Redesigning a minibinder against a Prevotellaceae lipocalin-like protein

The target was a lipocalin-like domain-containing protein from Prevotellaceae, and the binder was a 63-residue miniprotein that met it with two helices. All structures and binding effects described here were predicted by computation, and none is an experimental finding.

Target sequence: MKKFFTLIAAVAMAASMNAQTLSFDTDYASGSVPATFSANGLVLSIVDTASKLSVDKNSAYFGTDDSYQKFDKRLKSGGKSSSNNNLTLTLPSDGTLKVYARTGSSSATNRNVILTQNDAELANKILLESEAVSVNMMVDGEEVAKKVYPAVSVAVKAGDVSITYPIGSINFYGFEFVAAGTTGISDIQAPKSSKNGATLNLLGQKVANDAKGIVIKNGKKFINK

Starting binder: SPEKVAKVDREYVADLEQSFINFEKHMRNADGEDESAEILEDYRQTVAQIYVDYLEARRAAAR

The site spanned strands and loops of the target. Its basic residues included Lys52, Lys57, Arg74, Lys76, Arg111 and Lys146, set among serines, glycines and the acidic Asp140. Every swap below was made in the binder, on the best design so far.

1. Once glutamate stood in place of Gln45 and asparagine in place of Gln49, predicted affinity was about unchanged. On the second helix, Glu45 kept a hydrogen bond to the target's Ser106 and added packing and a backbone bond, while position 49 still only grazed the target's Asn58. Binder Arg63 lost its salt bridge to the target's Asp140, perhaps offsetting the gain. Neither swap was kept.

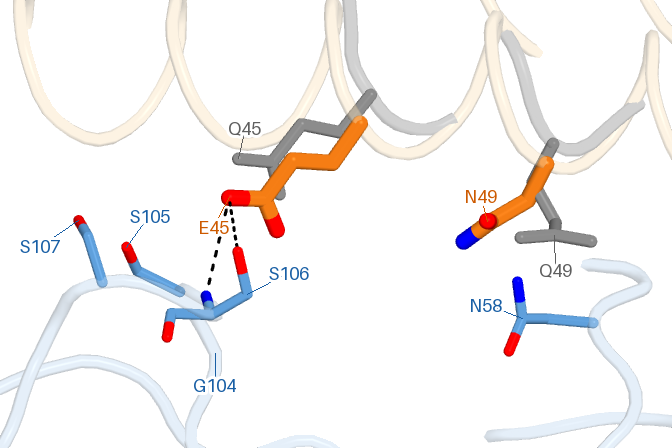
Glutamate in place of Gln45 and asparagine in place of Gln49 near the target's Ser106 and Asn58, with old side chains gray, new ones orange and target residues blue. These views use one predicted model apiece and draw its polar contacts as dashes; the text follows the consensus of the predictions, so the two can differ.

2. A variant with leucine in place of Phe20 was predicted to be neither stronger nor weaker as a binder. Neither side chain at this first-helix position made lasting contact with the target, and phenylalanine stayed.

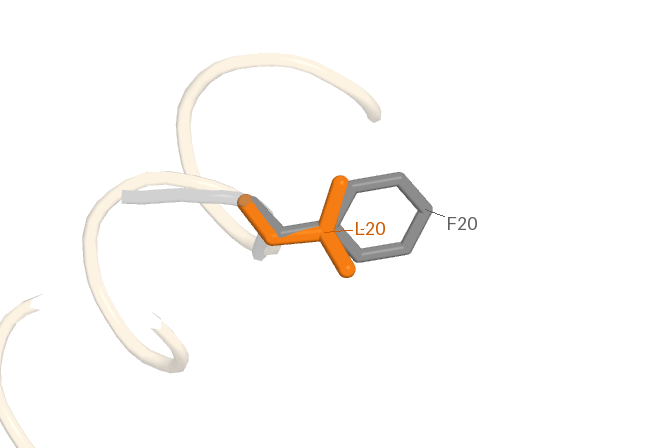
Leucine in place of Phe20, with no target residue near enough to draw.

3. With serine in place of Asn29 and aspartate in place of Glu56, the binder was predicted to grip worse. Asn29 had hydrogen-bonded to the backbone of the target's Ser51, and Glu56 had rested against its Val139 and paired with its Lys146. Both swaps shortened a side chain, possibly putting partners out of reach, but the variant could not be placed reliably and neither swap could be singled out. Both were dropped.

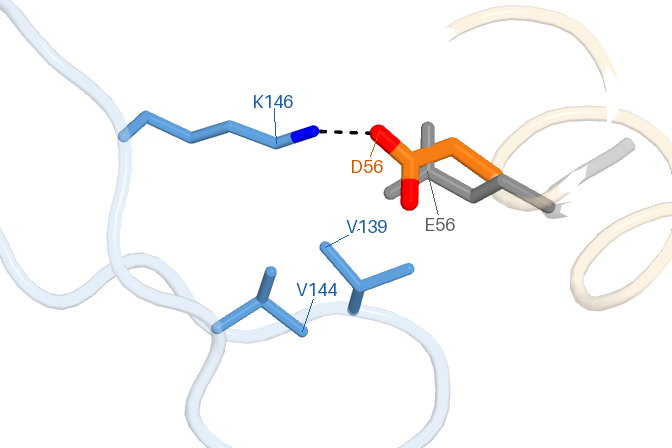
Aspartate in place of Glu56 beside the target's Val139, Val144 and Lys146.

4. The prediction for phenylalanine in place of Asp42 fell far below the best design so far. Asp42, on the second helix, had formed a salt bridge with the target's Lys76. No trustworthy binding arrangement emerged for the variant, presumably because a bulky, neutral ring could not replace a small carboxylate in that polar setting. Aspartate was retained.

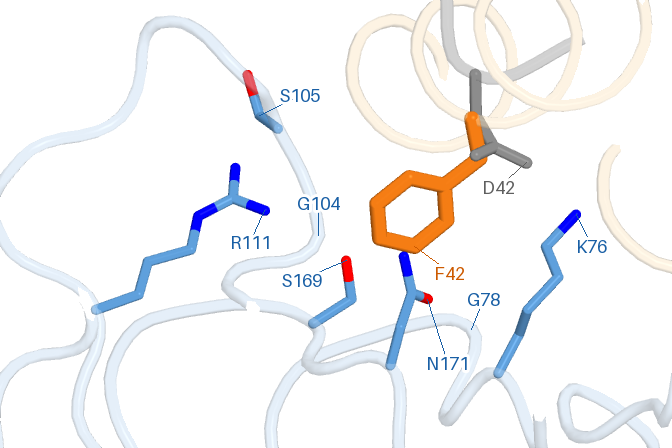
Phenylalanine in place of Asp42 near the target's Lys76, Arg111 and Asn171.

5. Given aspartate in place of Ile21, the binder was expected to bind much as before. Ile21, on the first helix, had only brushed the target's Ser30, and aspartate found no consistent partner. There was apparently little to lose, and the swap was set aside.

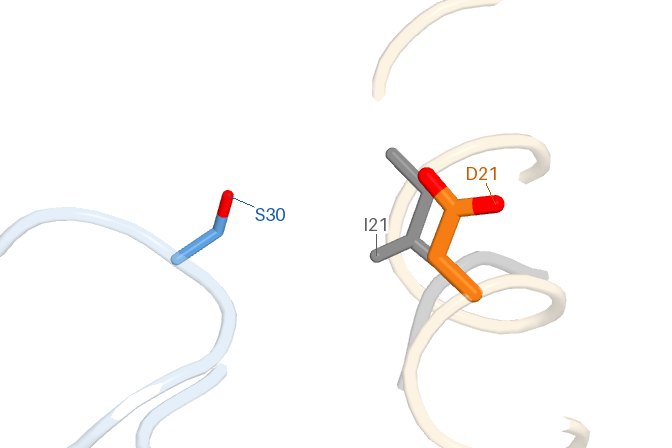
Aspartate in place of Ile21 near the target's Ser30.

6. With leucine in place of Ile50, predicted binding became stronger. Isoleucine at this second-helix position had made no stable target contact, whereas leucine lay against the target's Lys57. Leucine branches farther from the backbone, which may have helped it reach the lysine's hydrocarbon stem, and it generally suits helices better. This became the best design so far.

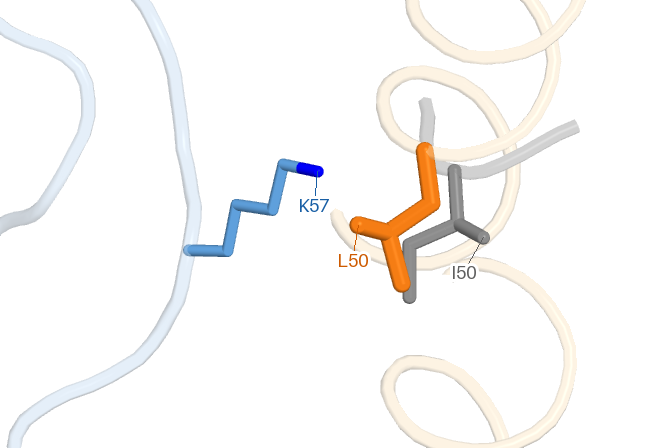
Leucine in place of Ile50 beside the target's Lys57.

7. Once leucine stood in place of Phe20 in this new background, computed affinity remained about the same. Position 20 again stayed clear of the target. Nearby, binder Gln18 gained contact with the target's Gly31, while binder Lys25 lost its hydrogen bond to that glycine's backbone. The swap was not adopted.

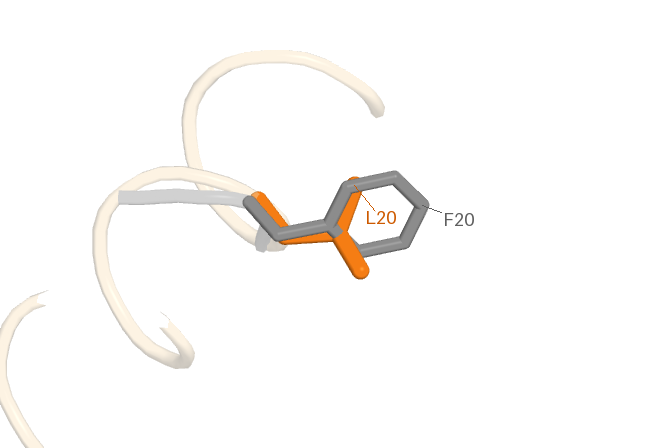
Leucine in place of Phe20, with no target residue in drawing range.

8. The variant with histidine in place of Asn22 and aspartate in place of Glu35 was the weaker binder in the prediction. His22 extended the asparagine's packing on the target's Ser54 to its Asp56, and Asp35 preserved the salt bridge to the target's Lys52. However, binder His26 lost its hydrogen bond to Ser54. That loss may have mattered, though it could not be assigned to either swap, and both were discarded.

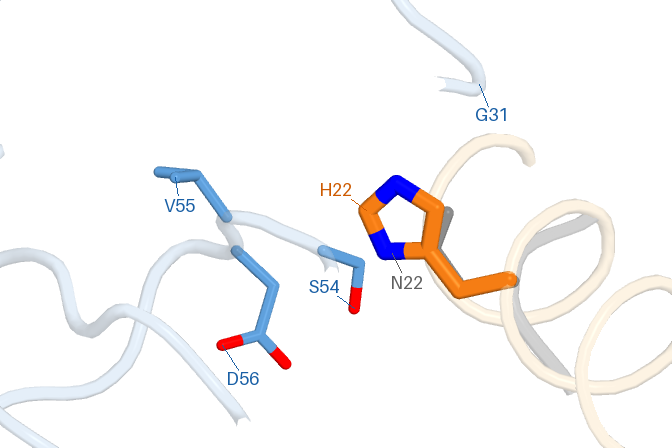
Histidine in place of Asn22 near the target's Ser54 and Asp56.

9. With tyrosine in place of Gln18 and lysine in place of Arg63, the modelled grip was about the same. Tyr18 leaned on the target's Ser30 as glutamine had. At the binder's tail, Lys63 still touched the target's Asp140 but traded the salt bridge for a backbone hydrogen bond. Binder Arg59 took up a salt bridge with Asp140, plausibly compensating. Neither swap went forward.

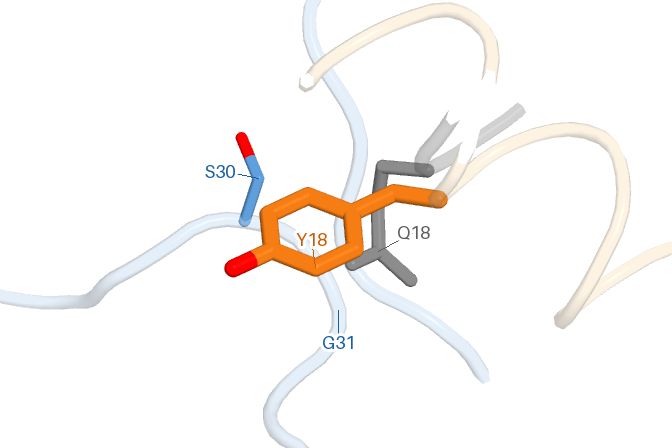
Tyrosine in place of Gln18 beside the target's Ser30 and Gly31.

10. Valine in place of Glu56 put predicted binding below that of the best design so far. Valine kept neither the packing on the target's Val139 nor the salt bridge to its Lys146, and binder Arg63 lost its bridge to the target's Asp140. Together with round 3, this suggested that the position needed glutamate's reach and probably its charge. Glu56 stayed.

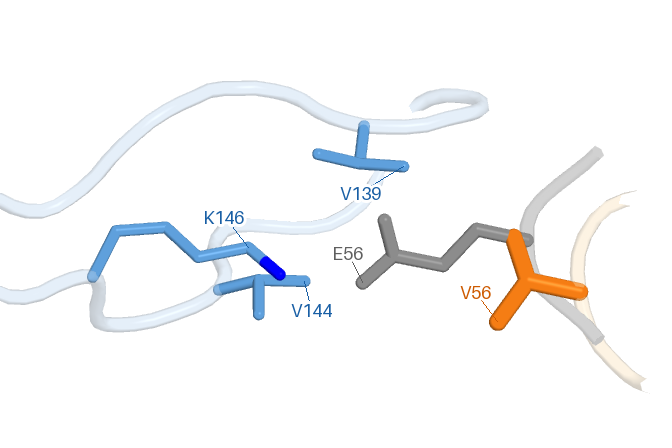
Valine in place of Glu56 near the target's Val139, Val144 and Lys146.

11. Given phenylalanine in place of His26 and glycine in place of Glu35, the binder was expected to bind better. His26, on the first helix, had hydrogen-bonded to the target's Ser54 and Lys52 backbone while packing on Lys52. Phe26 gave up those bonds but spread across the target's Lys52, Leu53, Ser54, Lys76, Ser77 and Gly78, a surface where backbone and lysine stems could accommodate a nonpolar ring. Binder Asn22 gained a hydrogen bond to Ser54, while binder Asn29 lost its bond to the target's Ser51. Gly35 surrendered the salt bridge to Lys52. This round alone could not apportion the credit, and both swaps were carried forward.

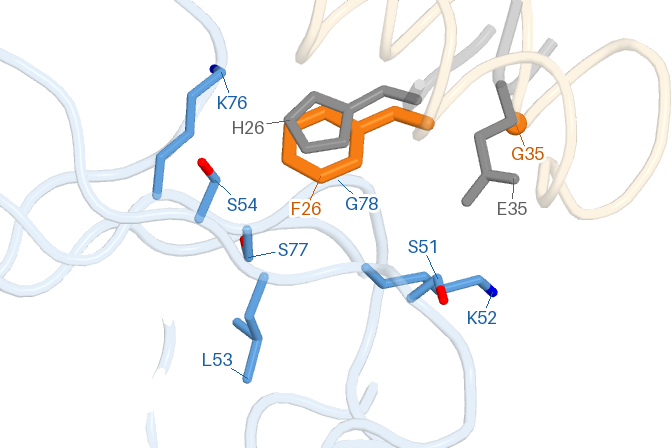
Phenylalanine in place of His26 and glycine in place of Glu35, with the target's Ser51 to Ser54 and Lys76 to Gly78.

12. With glutamate in place of Ile39, the binder was predicted to bind far more weakly. Ile39, on the second helix, had lightly touched the target's Gly78. Glu39 formed a salt bridge with the target's Lys76, but the binder shifted, and its Phe26 lost contact with the target's Lys52, Leu53 and Lys76. Binder Asn29 and Leu50 regained their earlier contacts, apparently too little to pay for disturbing the ring's packing. Isoleucine was kept.

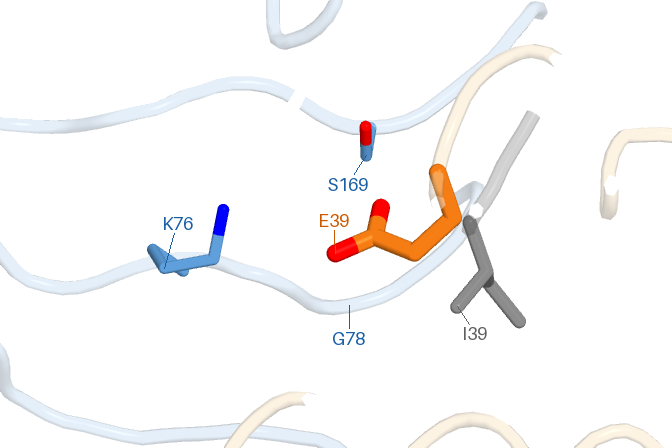
Glutamate in place of Ile39 near the target's Lys76, Gly78 and Ser169.

13. Once glutamate stood in place of Gly35, predicted affinity was higher. The restored side chain paired with the target's Lys52 and lay against its Gly79, where glycine had offered nothing. Binder Ile39 also settled onto the target's Gly78, and binder Gln18 onto its Gly31. This new best design so far differed from that of round 6 only at position 26, so the gain in round 11 could be credited to phenylalanine.

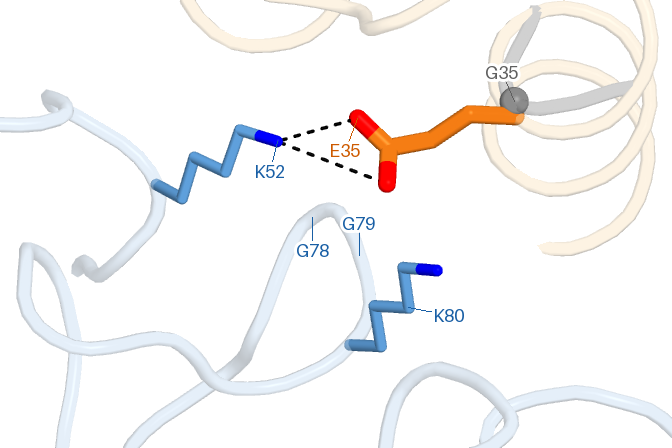
Glutamate in place of Gly35 beside the target's Lys52 and Gly79.

14. The variant with leucine in place of Phe20 was once more predicted to be neither stronger nor weaker. The position still lay outside the interface, and phenylalanine remained.

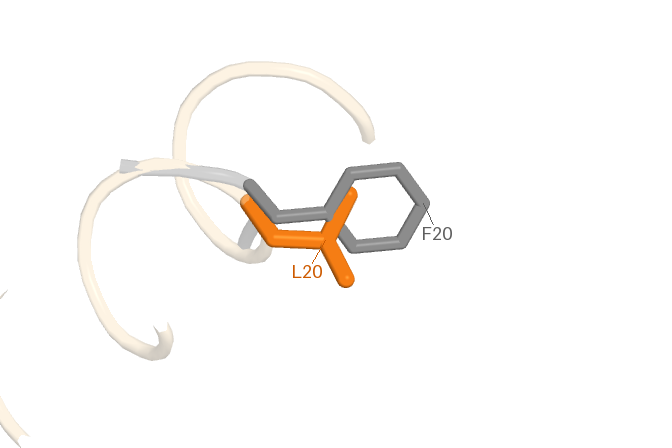
Leucine in place of Phe20, with no target residue close enough to show.

15. With leucine in place of Asp31, the predicted grip scarcely changed. Asp31, in the loop between the helices, had formed a salt bridge with the target's Lys52, which leucine merely skimmed. The bridge may have been dispensable because binder Glu35 also paired with that lysine. The swap was not kept.

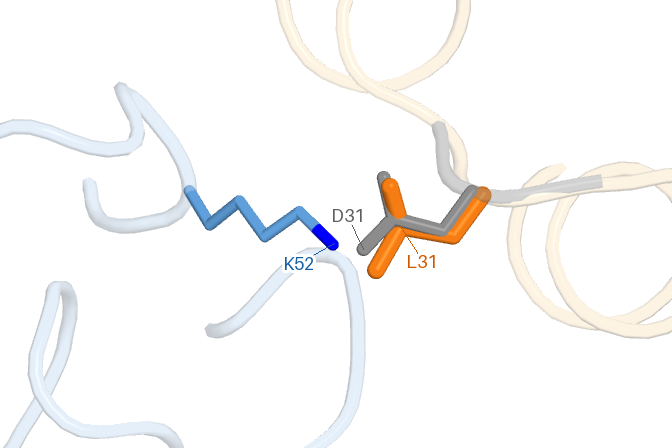
Leucine in place of Asp31 near the target's Lys52.

16. The prediction for histidine in place of Glu35 came out below the best design so far. Histidine, largely uncharged, held neither the target's Lys52 nor its Gly79. Binder Glu38 also lost its packing on the target's Arg111 and Gly168 and its bond to the Ser169 backbone, although binder Asn29 regained its bond to the target's Ser51. As with glycine, the missing carboxylate was a likely cause, and glutamate stayed.

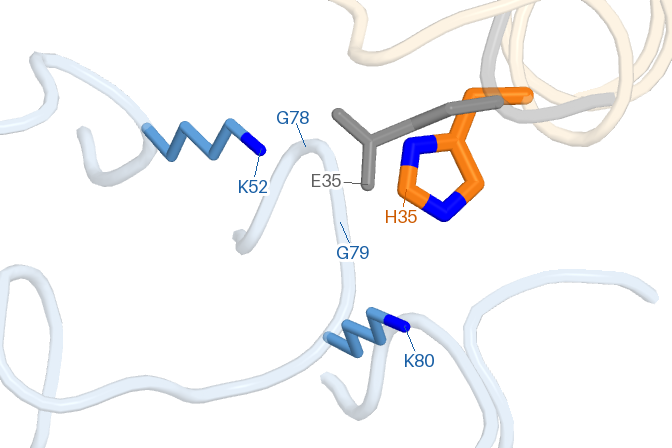
Histidine in place of Glu35 near the target's Lys52 and Gly79.

The best design overall came from round 13. It had phenylalanine in place of His26 and leucine in place of Ile50, and was predicted to bind far better than the start, with a confidently modelled interface.

Final binder: SPEKVAKVDREYVADLEQSFINFEKFMRNADGEDESAEILEDYRQTVAQLYVDYLEARRAAAR

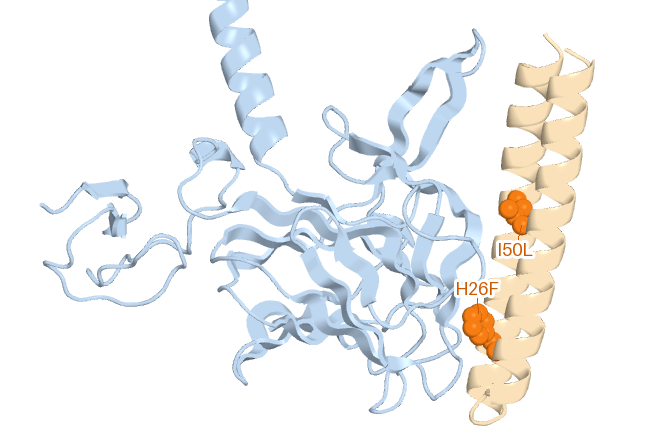
The final complex, with the target pale blue, the binder pale orange and the side chains that differ from the start as orange spheres.

Against this target, the predictions favored a nonpolar aromatic ring at binder position 26, lying across the target's Lys52, Leu53 and Lys76 to Gly78, with uncharged Ile39 close by. They also favored acidic side chains facing the target's lysines: Glu35 for Lys52, Asp42 for Lys76 and Glu56 for Lys146. Leucine was preferred at position 50, although its contact with the target's Lys57 did not persist in the final model. Binder Asp15 and Glu38 paired with the target's Lys57 and Arg111, but were never varied.

Binder positions 20, 21 and 31 tolerated the swaps tried. The predictions argued against a bulky ring at 42, valine at 56, glycine or histidine at 35, and an acid at 39, where a new salt bridge came at the expense of the packing around Phe26.